# Mutating a helical minibinder against a CheX-like domain

The starting design is an 86-residue helical minibinder, modelled against a chemotaxis phosphatase CheX-like domain-containing protein from Micrococcales. Nothing here is measured: every structure and outcome is a computed prediction.

Target sequence: MPIAIPDPKPIKDLFESLLGRDVSMLPLDKPVVPTARRACCVGLYVDTDQNVKALVAADLPLAARAGAALGLVPKAGADTAIENDELPAALYDNFYEVMNIFSSLFNVGDPEDHLKLSQVFQPGMVIPTDAAKMLRGLGKRADFTLSVDGYGDGALGVVVPF

Starting binder: SLARALRRRVIAELERRADRISPEDRRAIVEKLRQSARKMAEARELIAEQAPGDPRRRRRLERRQDRLIAEPLADLLETVLELASQ

Backbone model:
Amino acid sequence: MPIAIPDPKPIKDLFESLLGRDVSMLPLDKPVVPTARRACCVGLYVDTDQNVKALVAADLPLAARAGAALGLVPKAGADTAIENDELPAALYDNFYEVMNIFSSLFNVGDPEDHLKLSQVFQPGMVIPTDAAKMLRGLGKRADFTLSVDGYGDGALGVVVPF
Amino acid sequence: SLARALRRRVIAELERRADRISPEDRRAIVEKLRQSARKMAEARELIAEQAPGDPRRRRRLERRQDRLIAEPLADLLETVLELASQ
């Protein structure tokens, strides 16, 4: 079964509910893709047969800021991670939880088609070739800027197969 | 929703009282907030399964799930307020 990209409002509502603060979202016309100069977390969502059916990419600012907000880490802690171009384990673990809960946005139909978060690649890790191809153009996508009140901006990309 | 409002309030009170709550208690409170977030995600999936295309049933299930999630959050808020008021 093909997986639909979630509508923006459910995504916004999920982040606001999870982080307990206002989140604004705007469409972004540039894909969120990890490069040598742009660190991203990438989550792989798999079906029961372990086939990748969705990807979620978050740039380092989003991962750090949402991770800090979830754990009630001060803004300065997220800013330090962004300045160092490195996601500390505590912020990574928090953002992993965000990505895990994000799976619910794909799981609106039959339970047999539900996806599970399989892995979140830390910024700088090598992504499997098939996932990298999806991120770079072999999938449907929607990208957004998210602004987390009290913390700042970041970017989110959601990709599903054609 | 009551659960969403209570969750926001717990977070706000915890942030306002950050220097009056021990790091150990803060970690325990944050873990309970994560548990409530998992329950909210589970509720969303349950409602999608049980009330497809039925707005009245969907609203009934949403209210039931909201109450079930809100009750522990109300207890958690009380705990945060008590810890900070000592």

Two binder helices form the interface. On helix 1, R7 hydrogen-bonds to the backbone of target S17 and L18, while R8 and E15 form salt bridges with target D22 and R21, respectively. Binder I11 rests against target L72. Helix 2 runs from that same leucine past target N94, E97 and S104 to P111.

Each candidate is built on the running best and compared with it. Residues belong to the binder unless marked as the target's.

## E45->H + E49->R

E45 lies against target S104 and hydrogen-bonds to target N107, while E49 touches target P111. The pair is predicted to improve binding and becomes the running best. H45 and R49 make only glancing contacts, but V30, R34 and R44 gain packing as helix 1 loses some. The benefit may come from this resettling.

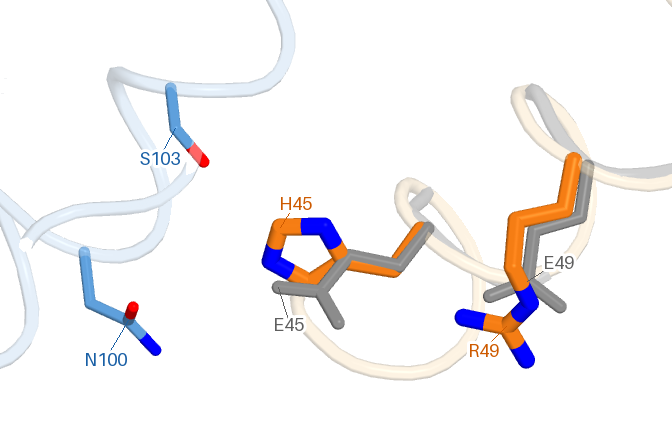
E45->H + E49->R near target N100 and S103, with the old binder overlaid on the new pose (old side chains gray, new orange, target residues blue). Each close-up shows one of several predicted models, with close polar atoms joined by dashes; the text counts only contacts that most of the models share.

## R8->Q + R44->S

R8 pairs with target D22, and R44 touches target L14 and hydrogen-bonds to target S104. Predicted binding is much weaker, and no reliable pose emerges. Losing the arginines' charge and reach probably matters, though the two effects cannot be separated.

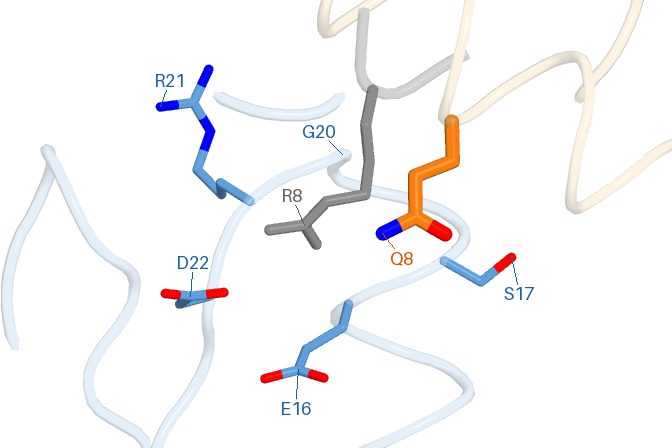
R8->Q beside target G20, R21 and D22.

## R34->L + L81->E

R34 rests on target L70 and hydrogen-bonds to target N94; L81, on helix 3, has no lasting target contact. This candidate comes out far ahead in the prediction, and both mutations carry forward. L34 gives up the hydrogen bond but stays on target L70, and V30 gains target G71. Leucine plausibly suits this nonpolar spot better than arginine, although E81 could contribute indirectly.

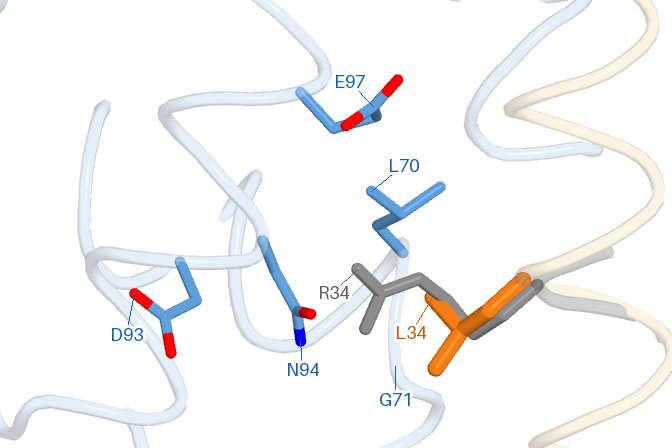
R34->L among target L70, G71, N94 and E97.

## S36->H + A41->L

Both sit on helix 2, where S36 makes no regular target contact and A41 meets target I101. The combination is predicted to be very damaging, leaving the binder's placement uncertain. Leucine may be too large where alanine lets the helix approach closely.

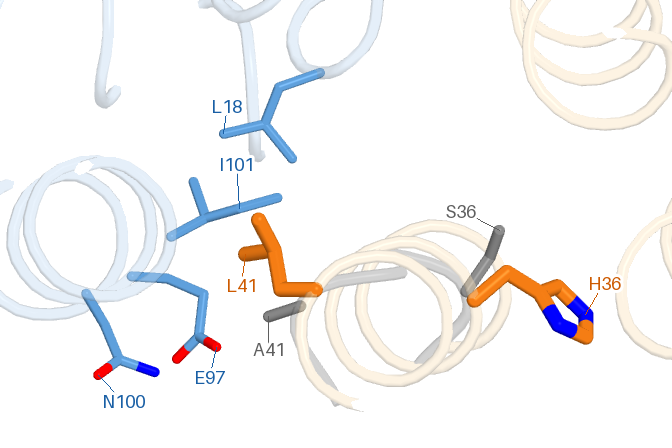
S36->H + A41->L overlaid on the earlier pose, near target E97, N100 and I101.

## L2->R + L33->F + A41->L

L2 has no steady partner on the target, L33 grazes target L72, and A41 sits against target I101. The candidate falls far behind in the prediction. Yet F33 now lies against target L70 and L72, and L41 against target N100 and I101. Added contact does not guarantee a better fit, and the recurring A41->L is one suspect.

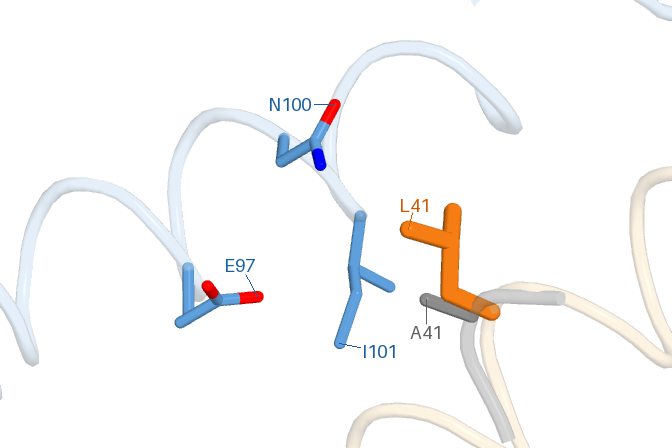
A41->L facing target E97, N100 and I101.

## L33->F + H45->Q

L33 brushes target L72, and H45 lightly touches target N100, S103 and S104. These mutations are predicted to impair binding and are dropped. F33 settles against target L72, while Q45 only skims target N100. Either the loss of the histidine ring or the bulk of phenylalanine could be responsible.

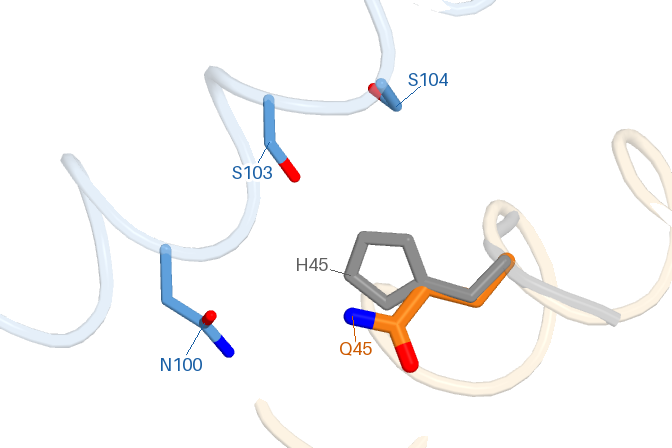
H45->Q beside target N100, S103 and S104.

## S36->H + M40->N

S36 lacks a steady target contact, whereas M40 rests on target S17. Predicted binding is far weaker, with no dependable placement. Asparagine is shorter and more polar than methionine and may fail to replace its packing.

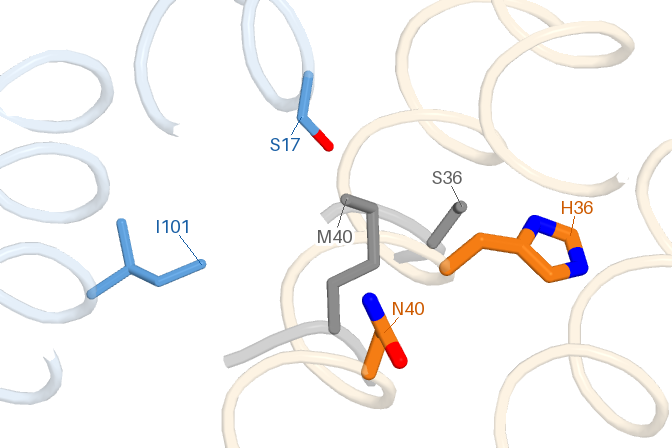
S36->H + M40->N overlaid on the earlier pose, with target S17 and I101.

## R4->K + S36->H + L46->E

R4, on helix 1, touches target S17; neither S36 nor L46 consistently meets the target. The set is predicted to be beneficial and becomes the running best. K4 keeps the same contact, and H36 and E46 add none, so the contacts do not explain the gain. Because H36 is acceptable here, A41->L and M40->N look the likelier causes of the earlier losses alongside it.

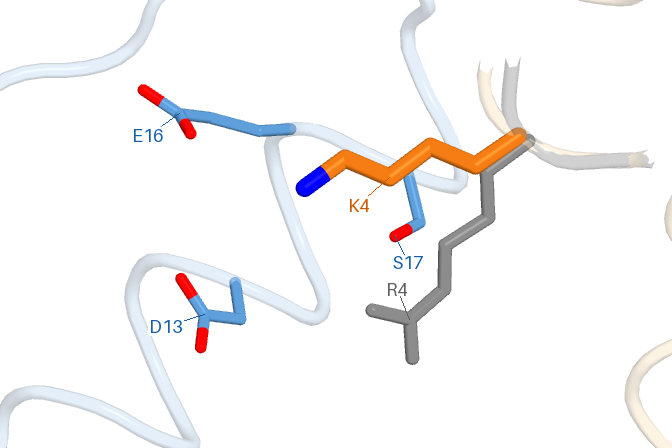
R4->K near target D13, E16 and S17.

## H45->L + R49->N

H45 now lies against target S103 and S104, and R49 skims target P111 and H114. The pair is predicted to be strongly deleterious. N49 keeps those light contacts, but L45 only grazes target S103. Although M40 and R58 gain contacts, R44 loses target L14 and its hydrogen bond to target S104. This suggests that the mutations unsettle a neighboring anchor.

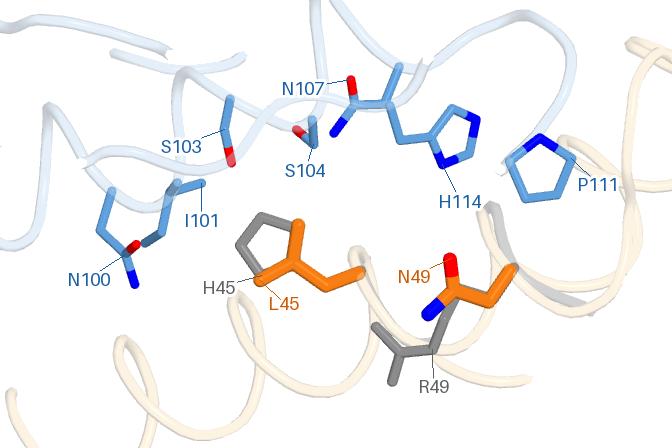
H45->L + R49->N with target S103, S104, P111 and H114.

## V30->W + A41->W + R44->F

V30 touches target G71 and L72, A41 meets target I101, and R44 spans target L14, I101 and S104. The candidate comes out far behind, without a trustworthy predicted pose. Large aromatic rings probably crowd this face of helix 2, and phenylalanine cannot supply the arginine's hydrogen bond.

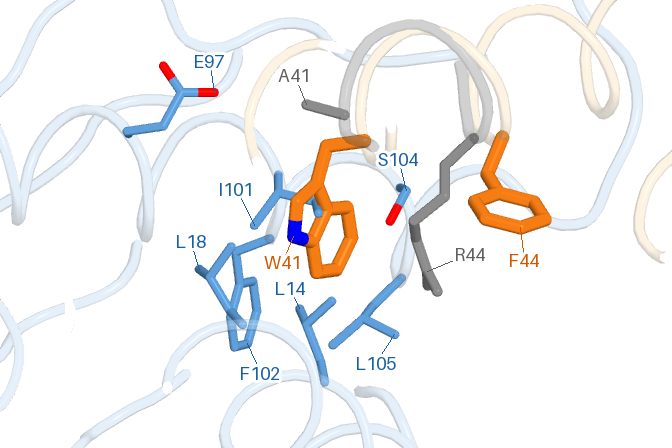
A41->W + R44->F overlaid on the earlier pose, among target L14, I101 and S104.

## E15->Y + A37->F

E15 forms a salt bridge with target R21, while A37 sits just within reach of target L18, L70 and E97. The change is predicted to impair binding severely, and the pose becomes uncertain. Tyrosine removes the complementary charge, and phenylalanine may overfill the space around position 37.

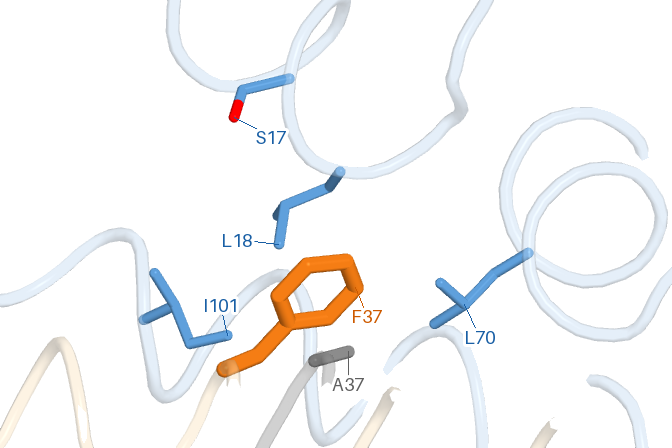
A37->F among target L18, L70 and I101.

## R7->V + H45->F + A48->Q

R7 hydrogen-bonds to the backbone of target L18, H45 meets target S103 and S104, and A48 brushes target N107 and H114. Predicted binding weakens greatly, with no convincing arrangement of the complex. Valine's side chain cannot donate a hydrogen bond, and phenylalanine may suit the serines less well than histidine does. The role of Q48 is unresolved.

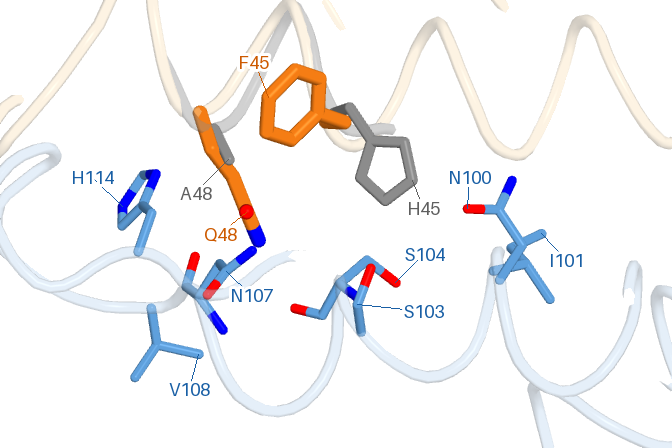
H45->F + A48->Q overlaid on the earlier pose, near target S103, S104, N107 and H114.

## I11->V + A37->F + R49->H

I11 rests on target L72. A37 lightly touches target L18, L70 and E97, as R49 does target P111 and H114. Together the mutations are predicted to be highly damaging. V11 and H49 make only faint contacts, while F37 presses against target L18, L70, E97 and I101. R38 gains a salt bridge, but M40, R44 and H45 each lose packing, so the ring may wedge helix 2 out of position.

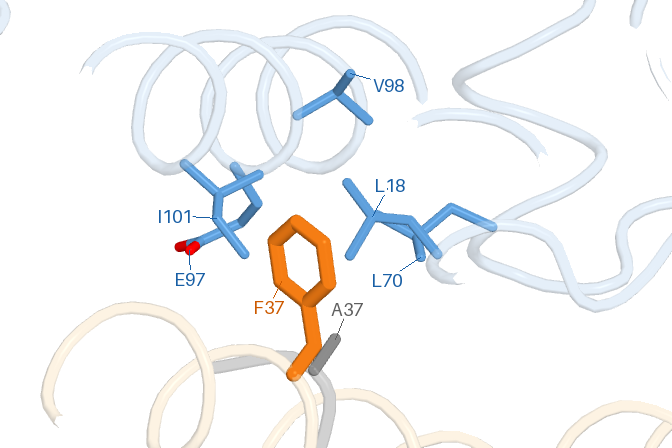
A37->F surrounded by target L18, L70, E97, V98 and I101.

## R8->N + E15->D

R8 and E15 pair with target D22 and R21, adjacent residues on a loop. This candidate lands far behind in the prediction and cannot be placed reliably. Asparagine is neutral and aspartate is shorter than glutamate, so both salt bridges are plausibly compromised.

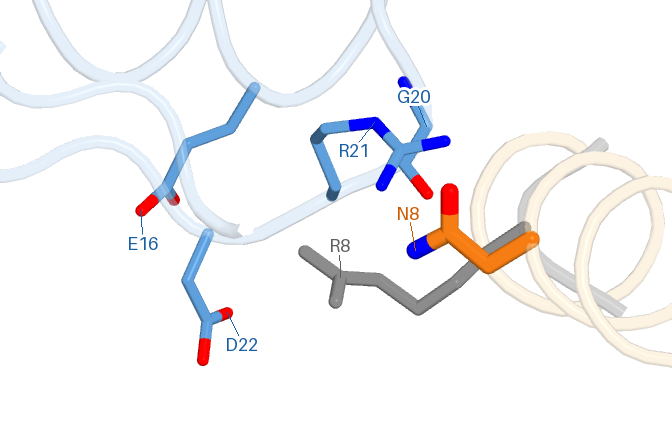
R8->N overlaid on the earlier pose, beside target G20, R21 and D22.

## K4->R + L34->V + A41->I

K4, L34 and A41 touch target S17, L70 and I101, respectively. Predicted binding is much weaker, and no clear pose results. Earlier running bests carry R4, which points suspicion at the other mutations: valine may fall short of target L70, and isoleucine may crowd target I101.

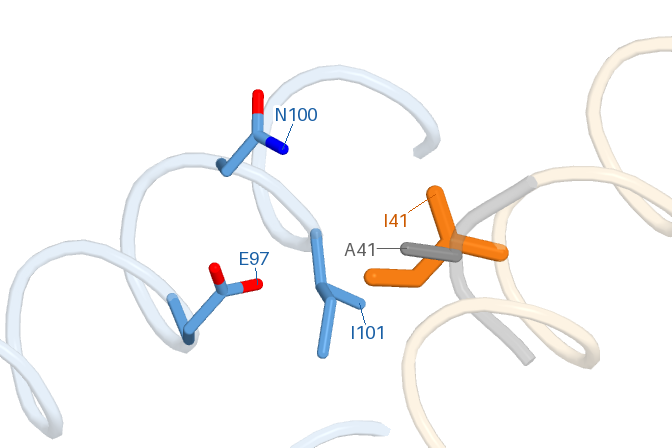
A41->I facing target E97, N100 and I101.

## E15->D + A37->I

E15 pairs with target R21, and A37 grazes target L18, L70 and E97. The combination is predicted to be strongly deleterious, leaving the binding position unresolved. A shorter acid may miss its partner, and isoleucine, like phenylalanine, may be too bulky at position 37.

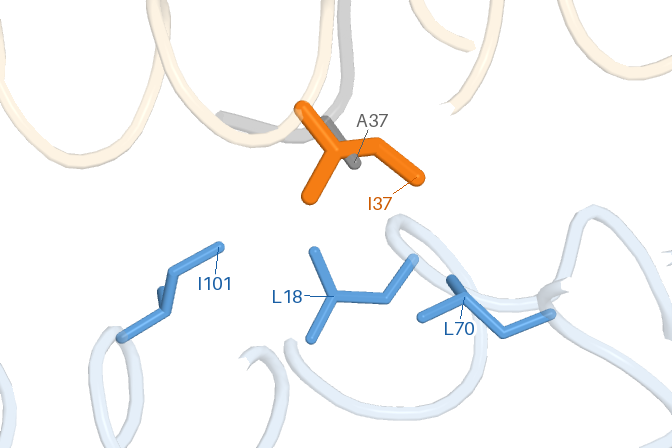
A37->I among target L18, L70 and I101.

## R8->N + R44->K

R8 lies along target G20 and R21 and pairs with target D22. R44 covers target L14 and I101 and hydrogen-bonds to target S104. The mutations are predicted to impair binding greatly, with no credible pose. Lysine keeps the charge but lacks arginine's broad, flat hydrogen-bonding group; even so, R8->N alone could account for the loss.

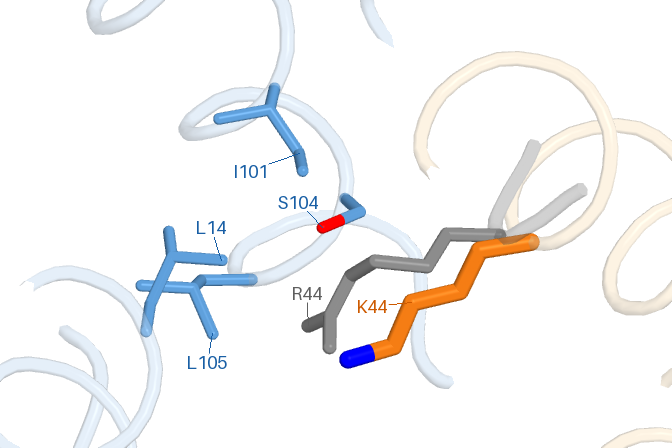
R44->K overlaid on the earlier pose, near target L14, I101, S104 and L105.

## R26->L + L34->N

R26 hydrogen-bonds to the backbone of target L72, and L34 sits on target L70. The candidate trails far behind in the prediction, and its placement is uncertain. Both swaps look mismatched: leucine's side chain cannot make that hydrogen bond, and asparagine brings a polar amide to a nonpolar contact.

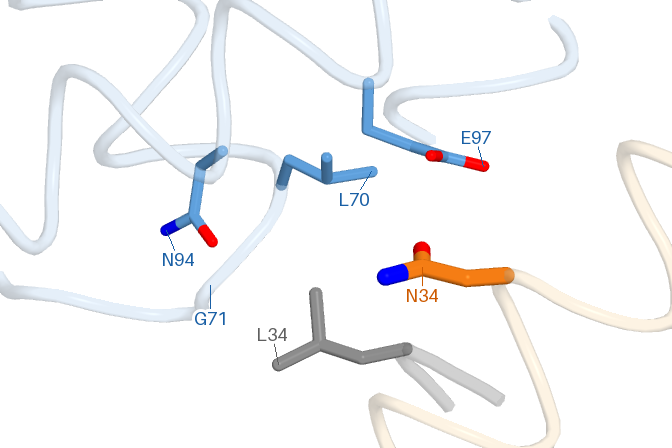
L34->N beside target L70, G71, N94 and E97.

## The resulting design

The overall best carries R4->K + R34->L + S36->H + E45->H + L46->E + E49->R + L81->E. Its predicted binding is much stronger than that of the starting design, and its interface is modelled with confidence.

Final binder: SLAKALRRRVIAELERRADRISPEDRRAIVEKLLQHARKMAEARHEIARQAPGDPRRRRRLERRQDRLIAEPLADLLETVEELASQ

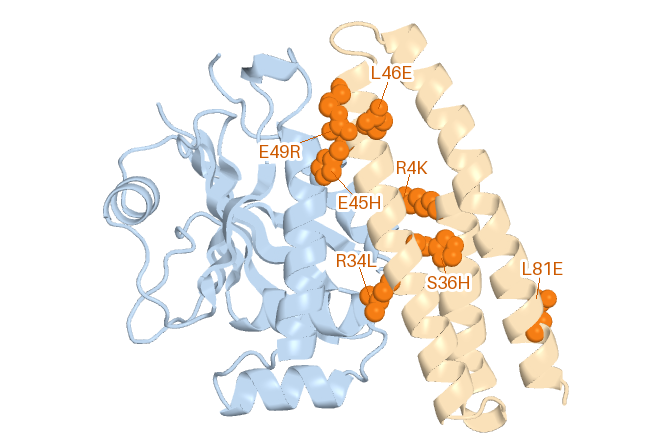
The whole final complex, with the target pale blue, the binder pale orange and side chains that differ from the start as orange spheres.

## What this target wants from a binder

Every candidate combines mutations, so preferences at single positions are inferences. Around the target's S17 to D22 segment, the predictions favor long, charged side chains on helix 1: R8 and E15 for salt bridges, and R7 for a hydrogen bond to the backbone. Around target L70 to L72, they favor nonpolar packing from I11, V30 and L34, with R26 bonding to the backbone.

Farther along helix 2, the favored pattern is alanine at 37 and 41, methionine at 40 against target S17, arginine at 44 across target L14, I101 and S104, and histidine at 45 beside target S103 and S104.

The predictions argue against shortening or neutralizing the charged anchors at 8, 15 and 44, replacing L34 or M40 with shorter side chains, and enlarging 37 or 41. At those two alanines, every candidate with a bulkier residue falls far behind, even when the new side chain touches more of the target.